# Editing a nanobody against holo-[acyl-carrier-protein] synthase

Target, holo-[acyl-carrier-protein] synthase from Tenericutes bacterium ADurb.BinA155: MAIGCDIVKMSRIKTDPDFVALILSEKEQAIYATRHNKIEFLAGHFAAKEAFLKALGTGLAGAPLKTIEILYQETGAPYIVYNKQQYAVSISHDGEYAMAVVTL

Starting nanobody: QVQLVESGGGLVQAGGSLRLSCAASGSISDDKIMGWYRQAPGKQRELVAAITTDGTAYYADSVKGRFTISRDNAKNTVYLQMNSLKPGDTAVYYCNLSYIDGREFLRYWGQGTQVTVSS

Predicted complex (target, then binder):
């Protein structure tokens, strides 16, 4: 069992379309389009994907972030889809920061 | 260090066409996005078109159906075919390359090439 954690200062997040396309899959971009707080959404997804890579350790260094999808259950709870498998993630926001924890 | 070399700008009559190219050199991530932004006098720089390494293309609404972005991965070069040009397309066009290196959001700009569309 491996755990990854990441914290992201929201001021680092750029919402320019080129960076959105580097971070988010097309499915995630569709969800992103519906959200009013663009920076918060993007920061949370970035933190979650970085946490996922940390939990995997050295095995997937350099994996494109858009291939690690953060999707949502009907309850609003997030989960990760990667290589057709699902993983647990928790995402929190407070002030200028977003944080995520991932377990494998 | 990344360097971007643009070409293909110039003066053209409305309804005409131009083809921009941008070659990237230097140490570049395989997972990147390249394209063009433009800036007209008195306006903010805006995205025109961008394309990822896997060929997914993005366009501003104002150019959809008229402009086509493409890439040659072997040459690290992107092309913007601009058809049905309008005076409103007049701007300096800047080649851009972006990627994420670990936690760093990196963006590089070319020097810009003037496109002028006369009525």
């Amino acid at each position: 069992m491996a755990i990854g954690c990441d914290i992201v200062k929201m001021s680092r997040i750029k919402t320019d379309p080129d960076f959105v396309a580097l971070i988010l899959s097309e499915k995630e971009q569709a969800i992103y389009a519906t959200r009013h707080n663009k920076i918060e959404f993007l920061a949370g997804h970035f933190a979650a994907k970085e946490a996922f890579l940390k939990a995997l350790g050295t095995g997937l260094a350099g994996a494109p972030l858009k291939t690690i999808e953060i999707l949502y259950q009907e309850t609003g709870a997030p989960y990760i889809v990667y290589n057709k498998q699902q993983y647990a993630v928790s995402i929190s926001h407070d002030g200028e920061y977003a944080m995520a924890v991932v377990t494998l | 260090q990344v360097q971007l070399v643009e070409s293909g700008g110039g003066l053209v009559q409305a309804g005409g066409s131009l083809r921009l190219s941008c070659a990237a050199s230097g140490s570049i991530s395989d997972d990147k996005i390249m394209g063009w932004y433009r800036q007209a006098p008195g306006k903010q720089r805006e995205l025109v078109a961008a394309i990822t390494t896997d060929g997914t293309a993005y366009y501003a609404d104002s150019v959809k159906g008229r402009f086509t972005i493409s890439r040659d991965n072997a040459k690290n070069t992107v092309y913007l075919q601009m058809n049905s040009l309008k005076p409103g397309d007049t701007a300096v066009y800047y080649c851009n390359l972006s990627y994420i290196d670990g936690r760093e959001f990196l963006r590089y700009w070319g020097q810009g090439t003037q496109v002028t569309v006369s009525s």

The target site includes helical residues P17, D18, F19, A21, L22, I23, E26, Q29, F46, E50 and K66, strand residues D6 and I7, and loop residues K14, D16 and P64. Numbering is sequential along each chain, with no antibody scheme.

All structures and outcomes here are computed predictions, untested by experiment. Each candidate edits the best binder so far, called the parent sequence, and is compared with it.

## N to M at position 96, S to M at position 98

Q: Is this candidate predicted to strengthen or weaken binding?

A: To weaken it greatly, and no reliable pose emerges. In the parent's CDR3, N96 grazes target D18, while S98 hydrogen-bonds to it and rests against target F19. Methionine cannot keep that bond and may crowd the spot.

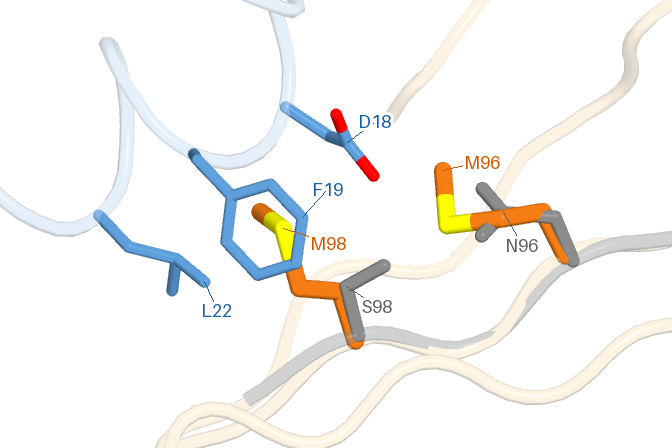
Methionines at binder positions 96 and 98 are overlaid on the parent's pose near target D18, F19 and L22, with old side chains gray, new ones orange and target residues blue. Each close-up shows one of several predicted models, with close polar atoms joined by dashes; the text counts only contacts that most of the models share.

## T to I at position 56, R to P at position 107

Q: How would you characterise the effect on binding?

A: Strongly unfavourable in the prediction, with no dependable pose. T56 in CDR2 only skims target E26, but R107 in CDR3 forms salt bridges with target D16 and D18. Proline removes that charge and constrains the backbone, making it the likelier culprit.

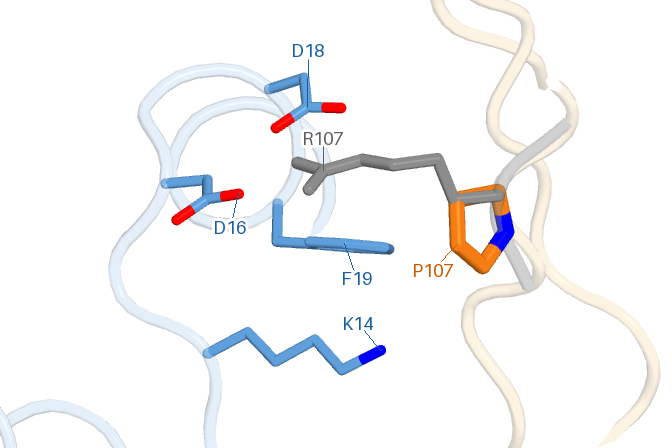
R to P at position 107 is overlaid on the parent's pose near target D16, D18 and F19.

## D to W at position 31, Y to F at position 58

Q: Is this pair bad news for binding?

A: Yes, predicted binding suffers badly, and the placement becomes uncertain. D31 in CDR1 lies against target P64, where tryptophan adds considerable bulk. Phenylalanine at 58 lacks the hydroxyl suited to tyrosine's hydrogen bond with target Q29. Either edit could be responsible.

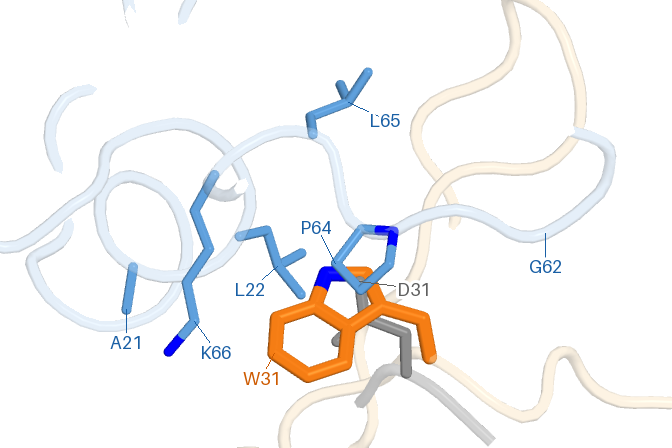
D to W at position 31 is shown near target P64, L65 and K66.

## I to V at position 33, R to S at position 107

Q: Should we expect stronger or weaker binding?

A: Much weaker, with no convincing pose. Valine trims a CDR1 side chain that touches target D18 and L22. Serine gives up R107's salt bridges to target D16 and D18, plausibly the greater loss.

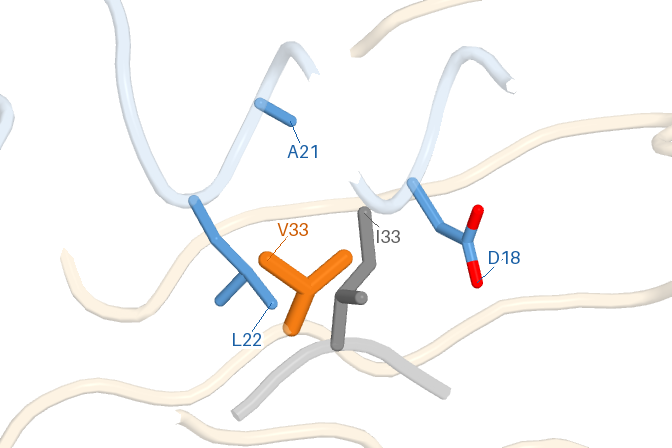
I to V at position 33 is shown beside target D18, A21 and L22.

## Y to D at position 58, N to Y at position 96, S to N at position 98

Q: What is the modelled effect on binding?

A: Very unfavourable, and the model cannot settle on a pose. Aspartate replaces the ring that covers target A21 and adds negative charge to an already acidic region. The other edits enlarge side chains beside target D18. Their shares cannot be separated.

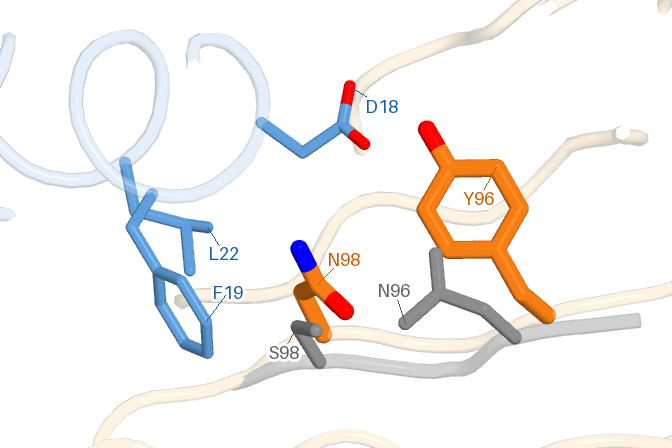
Tyrosine at binder position 96 and asparagine at 98 are shown near target D18, F19 and L22.

## G to Y at position 102, F to Y at position 105

Q: Do these tyrosines spell trouble for binding?

A: Yes, predicted binding falls steeply, without a trustworthy pose. The parent's F105 nestles among target K14, F19, I23 and F46, a largely nonpolar setting that may not accept a hydroxyl. Replacing G102, which brushes target E50, could also crowd CDR3.

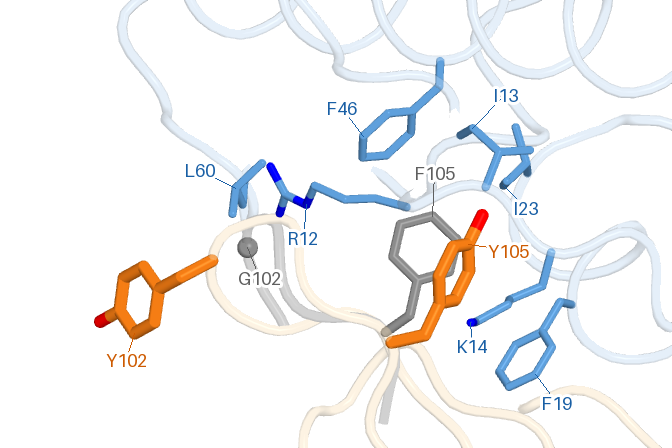
Tyrosines at binder positions 102 and 105 are shown near target K14, F19, I23 and F46.

## T to R at position 56, S to V at position 98

Q: Is this variant predicted to bind more or less strongly?

A: More strongly, so it becomes the parent sequence. R56 forms a salt bridge with target E26, which threonine hardly reached. V98 gives up serine's hydrogen bond to target D18 but still sits against D18 and F19, and adds target L22. Both charge pairing and nonpolar packing may contribute.

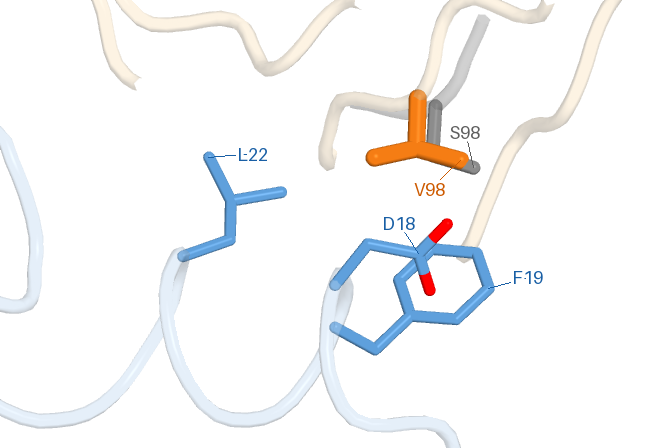
S to V at position 98 is shown against target D18, F19 and L22.

## D to E at position 31, T to E at position 52

Q: How does binding respond to these glutamates?

A: Predicted binding is about the same, and the parent stays. E31 keeps the contact with target P64, and E52 gains a salt bridge to target K66. Losses elsewhere may offset this, including binder L47's contact with target P17 and binder Y58's hydrogen bond to target Q29.

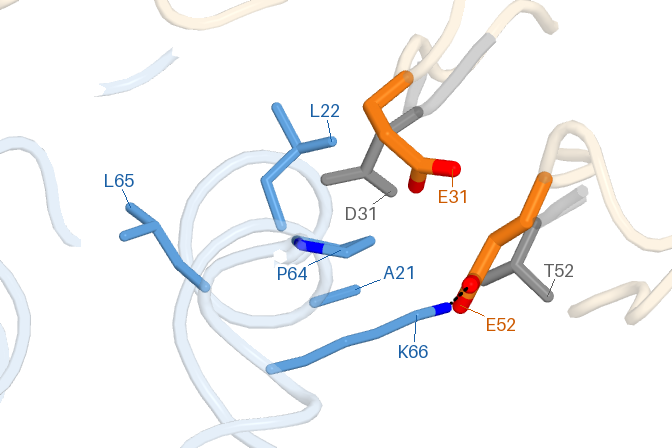
Glutamates at binder positions 31 and 52 are shown near target P64 and K66.

## R to N at position 56, V to I at position 98, F to D at position 105

Q: Is this combination bad news for binding?

A: Yes, the prediction is far poorer and offers no reliable pose. Asparagine forfeits the salt bridge to target E26, and isoleucine adds bulk beside target F19. Aspartate replaces a ring among target F19, I23 and F46 with a charge, probably the most costly edit.

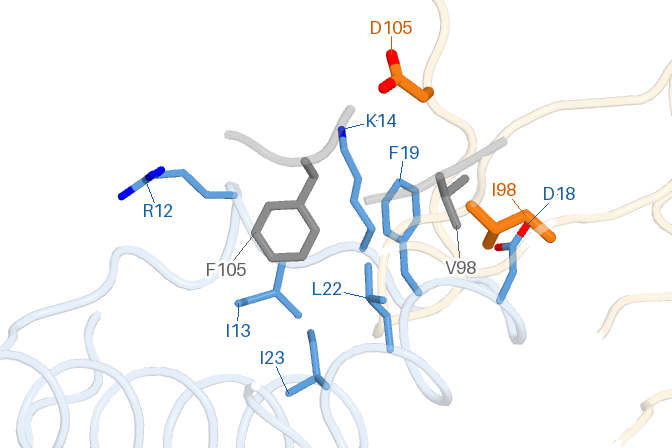
Aspartate at binder position 105 and isoleucine at 98 are overlaid on the parent's pose near target F19, L22 and I23.

## K to Y at position 32, I to V at position 33

Q: Are these edits predicted to strengthen or weaken binding?

A: To strengthen it, and both are carried forward. Y32, like lysine, only grazes target L22. V33 keeps target D18 and L22 but lets go of A21. Elsewhere, binder D31 gains a salt bridge to target K66 and binder Y58 settles against target Q29, so the benefit may be indirect. Valine's acceptance here points to the loss of R107 as the earlier problem.

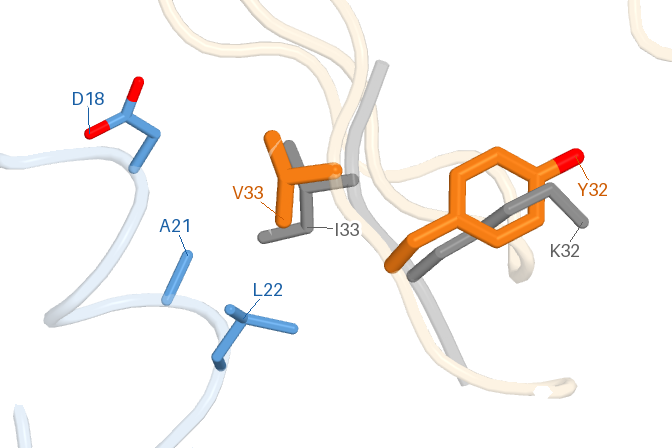
Tyrosine at binder position 32 and valine at 33 are shown beside target D18, A21 and L22.

## D to G at position 31, R to T at position 103

Q: How would you describe the effect on binding?

A: Severely unfavourable as modelled, with the pose left uncertain. Glycine gives up D31's contacts with target P64 and K66. Threonine lacks the charge and reach with which R103 pairs with target D6 and hydrogen-bonds to the target I7 backbone. Both losses could matter.

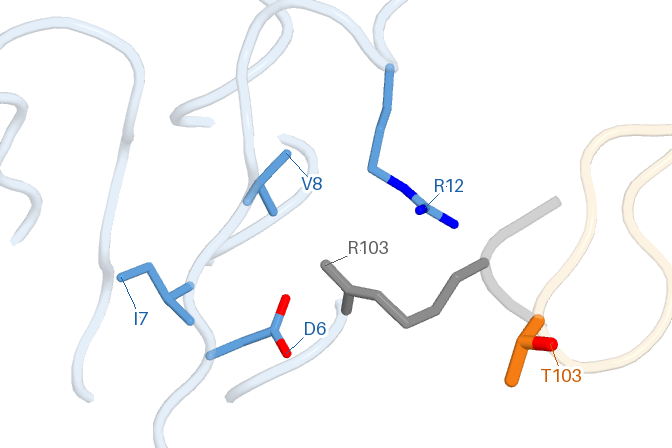
R to T at position 103 is overlaid on the parent's pose near target D6, I7 and R12.

## V to T at position 33, F to I at position 105

Q: Does this pair hurt binding?

A: Yes, predicted binding suffers. T33 gains a hydrogen bond to the target D18 backbone but loses target L22. I105 keeps target F19 while losing K14, I23 and F46, which suggests that a smaller nonpolar side chain cannot fill the ring's place.

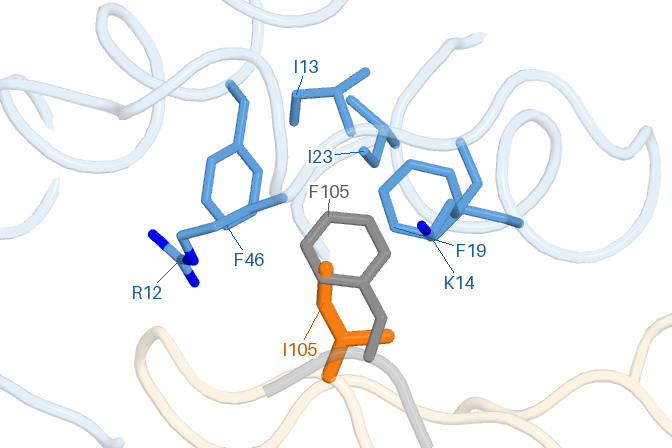
F to I at position 105 is shown among target K14, F19, I23 and F46.

## Y to Q at position 58, V to S at position 98

Q: Is binding expected to rise or fall?

A: To fall. Q58 only skims target P17 and A21, and the hydrogen bond to target Q29 disappears. S98 regains its bond to target D18 but loses L22, and binder Y37 stops bonding to that same aspartate. The restored bond apparently cannot cover the losses.

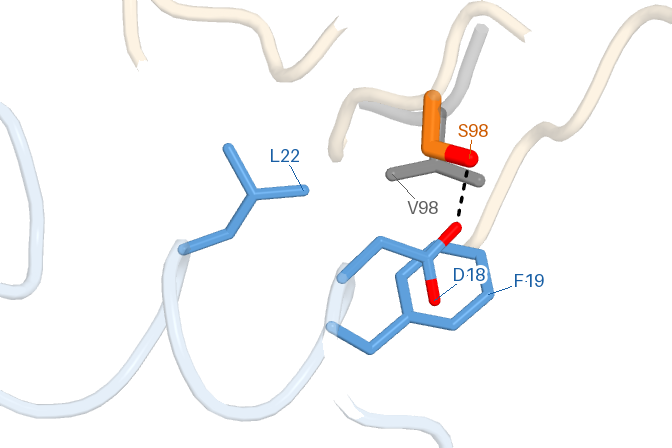
V to S at position 98 is shown beside target D18, F19 and L22.

## D to W at position 31, I to W at position 100, R to Y at position 103

Q: What do these aromatic side chains do to binding?

A: Their predicted effect is unfavourable. W31 touches target P64 and K66 and bonds to the L22 backbone, but has no salt bridge. W100 keeps target F46 while trading L22 and I23 for E50 and L65. Y103 loses the links to target D6 and I7. The added bulk seems a poor exchange for paired charges.

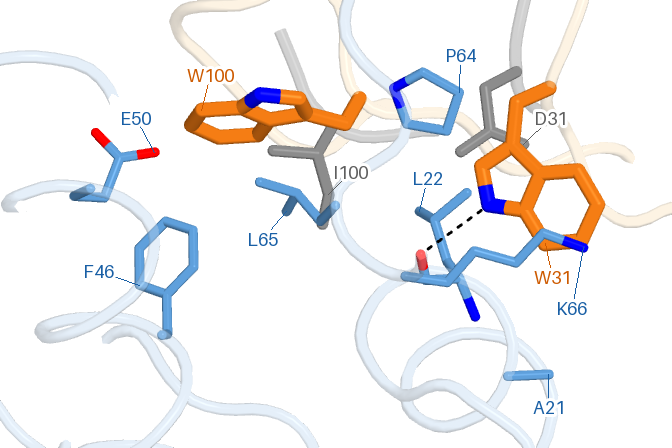
Tryptophans at binder positions 31 and 100 are shown near target L22, F46, E50, P64 and K66.

## Y to N at position 32, Y to R at position 58

Q: Is replacing these tyrosines bad news for binding?

A: No, the prediction is roughly neutral, and the parent is kept. N32 remains at the fringe of target L22. R58 exchanges target A21 and Q29 for contact with P17 and a salt bridge to D18, apparently an even trade.

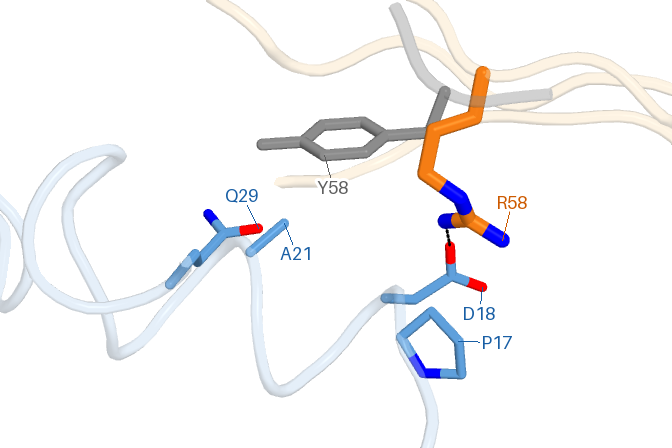
Y to R at position 58 is shown among target P17, D18, A21 and Q29.

## Y to Q at position 99, G to N at position 102, E to Q at position 104

Q: Is this candidate predicted to tighten or loosen binding?

A: To tighten it, and all three edits enter the parent sequence. Their own contacts do not explain this: Q99 still just brushes target F19 and L22, while N102 and Q104 make no lasting contact. Binder R103 does gain a salt bridge to target E50, perhaps because CDR3 shifts or the neighbouring negative charge is gone.

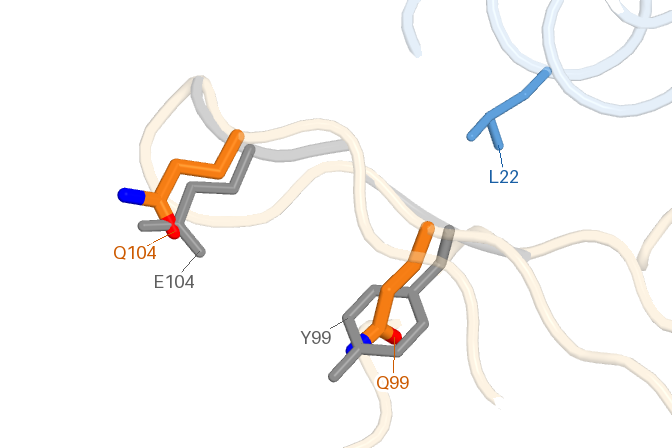
Glutamines at binder positions 99 and 104 are shown with target L22.

## T to E at position 53, V to N at position 98

Q: How would you characterise this pair's effect on binding?

A: Strongly unfavourable in the model, so the parent stands. E53 gains a salt bridge to target K66, and N98 hydrogen-bonds to target D18. However, binder I100 loses target I23 and binder F105 loses target K14. Disturbed CDR3 packing may outweigh the new polar bonds.

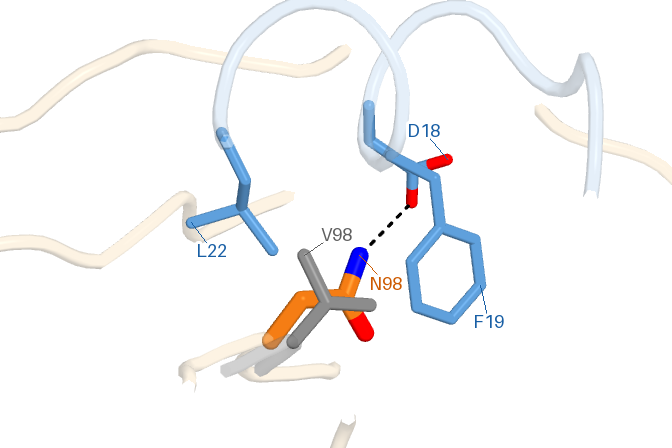
V to N at position 98 is shown beside target D18, F19 and L22.

## What this target wants from a binder

The best design carries Y32, V33, R56, V98, Q99, N102 and Q104. It has a confidently modelled interface and is predicted to bind far better than the starting nanobody.

Final sequence: QVQLVESGGGLVQAGGSLRLSCAASGSISDDYVMGWYRQAPGKQRELVAAITTDGRAYYADSVKGRFTISRDNAKNTVYLQMNSLKPGDTAVYYCNLVQIDNRQFLRYWGQGTQVTVSS

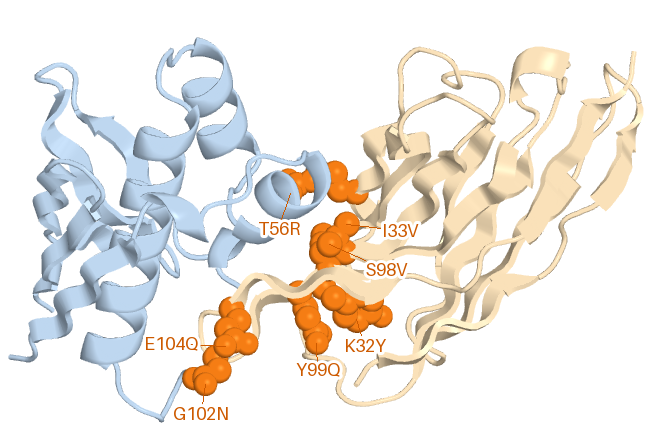
The final complex shows the target in pale blue, the binder in pale orange and side chains that differ from the start as orange spheres.

Because the edits come in groups, preferences at single positions are inferences. The predictions favor a nonpolar centre over target F19, L22, I23 and F46, with compact valines at binder positions 33 and 98, isoleucine at 100 and phenylalanine at 105.

Around that centre they favor complementary charges: binder R56 with target E26, R103 with target D6 and E50, R107 with target D16 and D18, and D31 with target K66. In the framework, binder Y37 bonds to target D18 and L47 rests on target P17. Position 58 appears to suit tyrosine or arginine.

The predictions discourage removing the arginines, replacing F105, or putting longer side chains at 98. Extra acidic residues facing target K66 bring no net predicted gain, and a new polar bond seems worthwhile only when the surrounding contacts survive.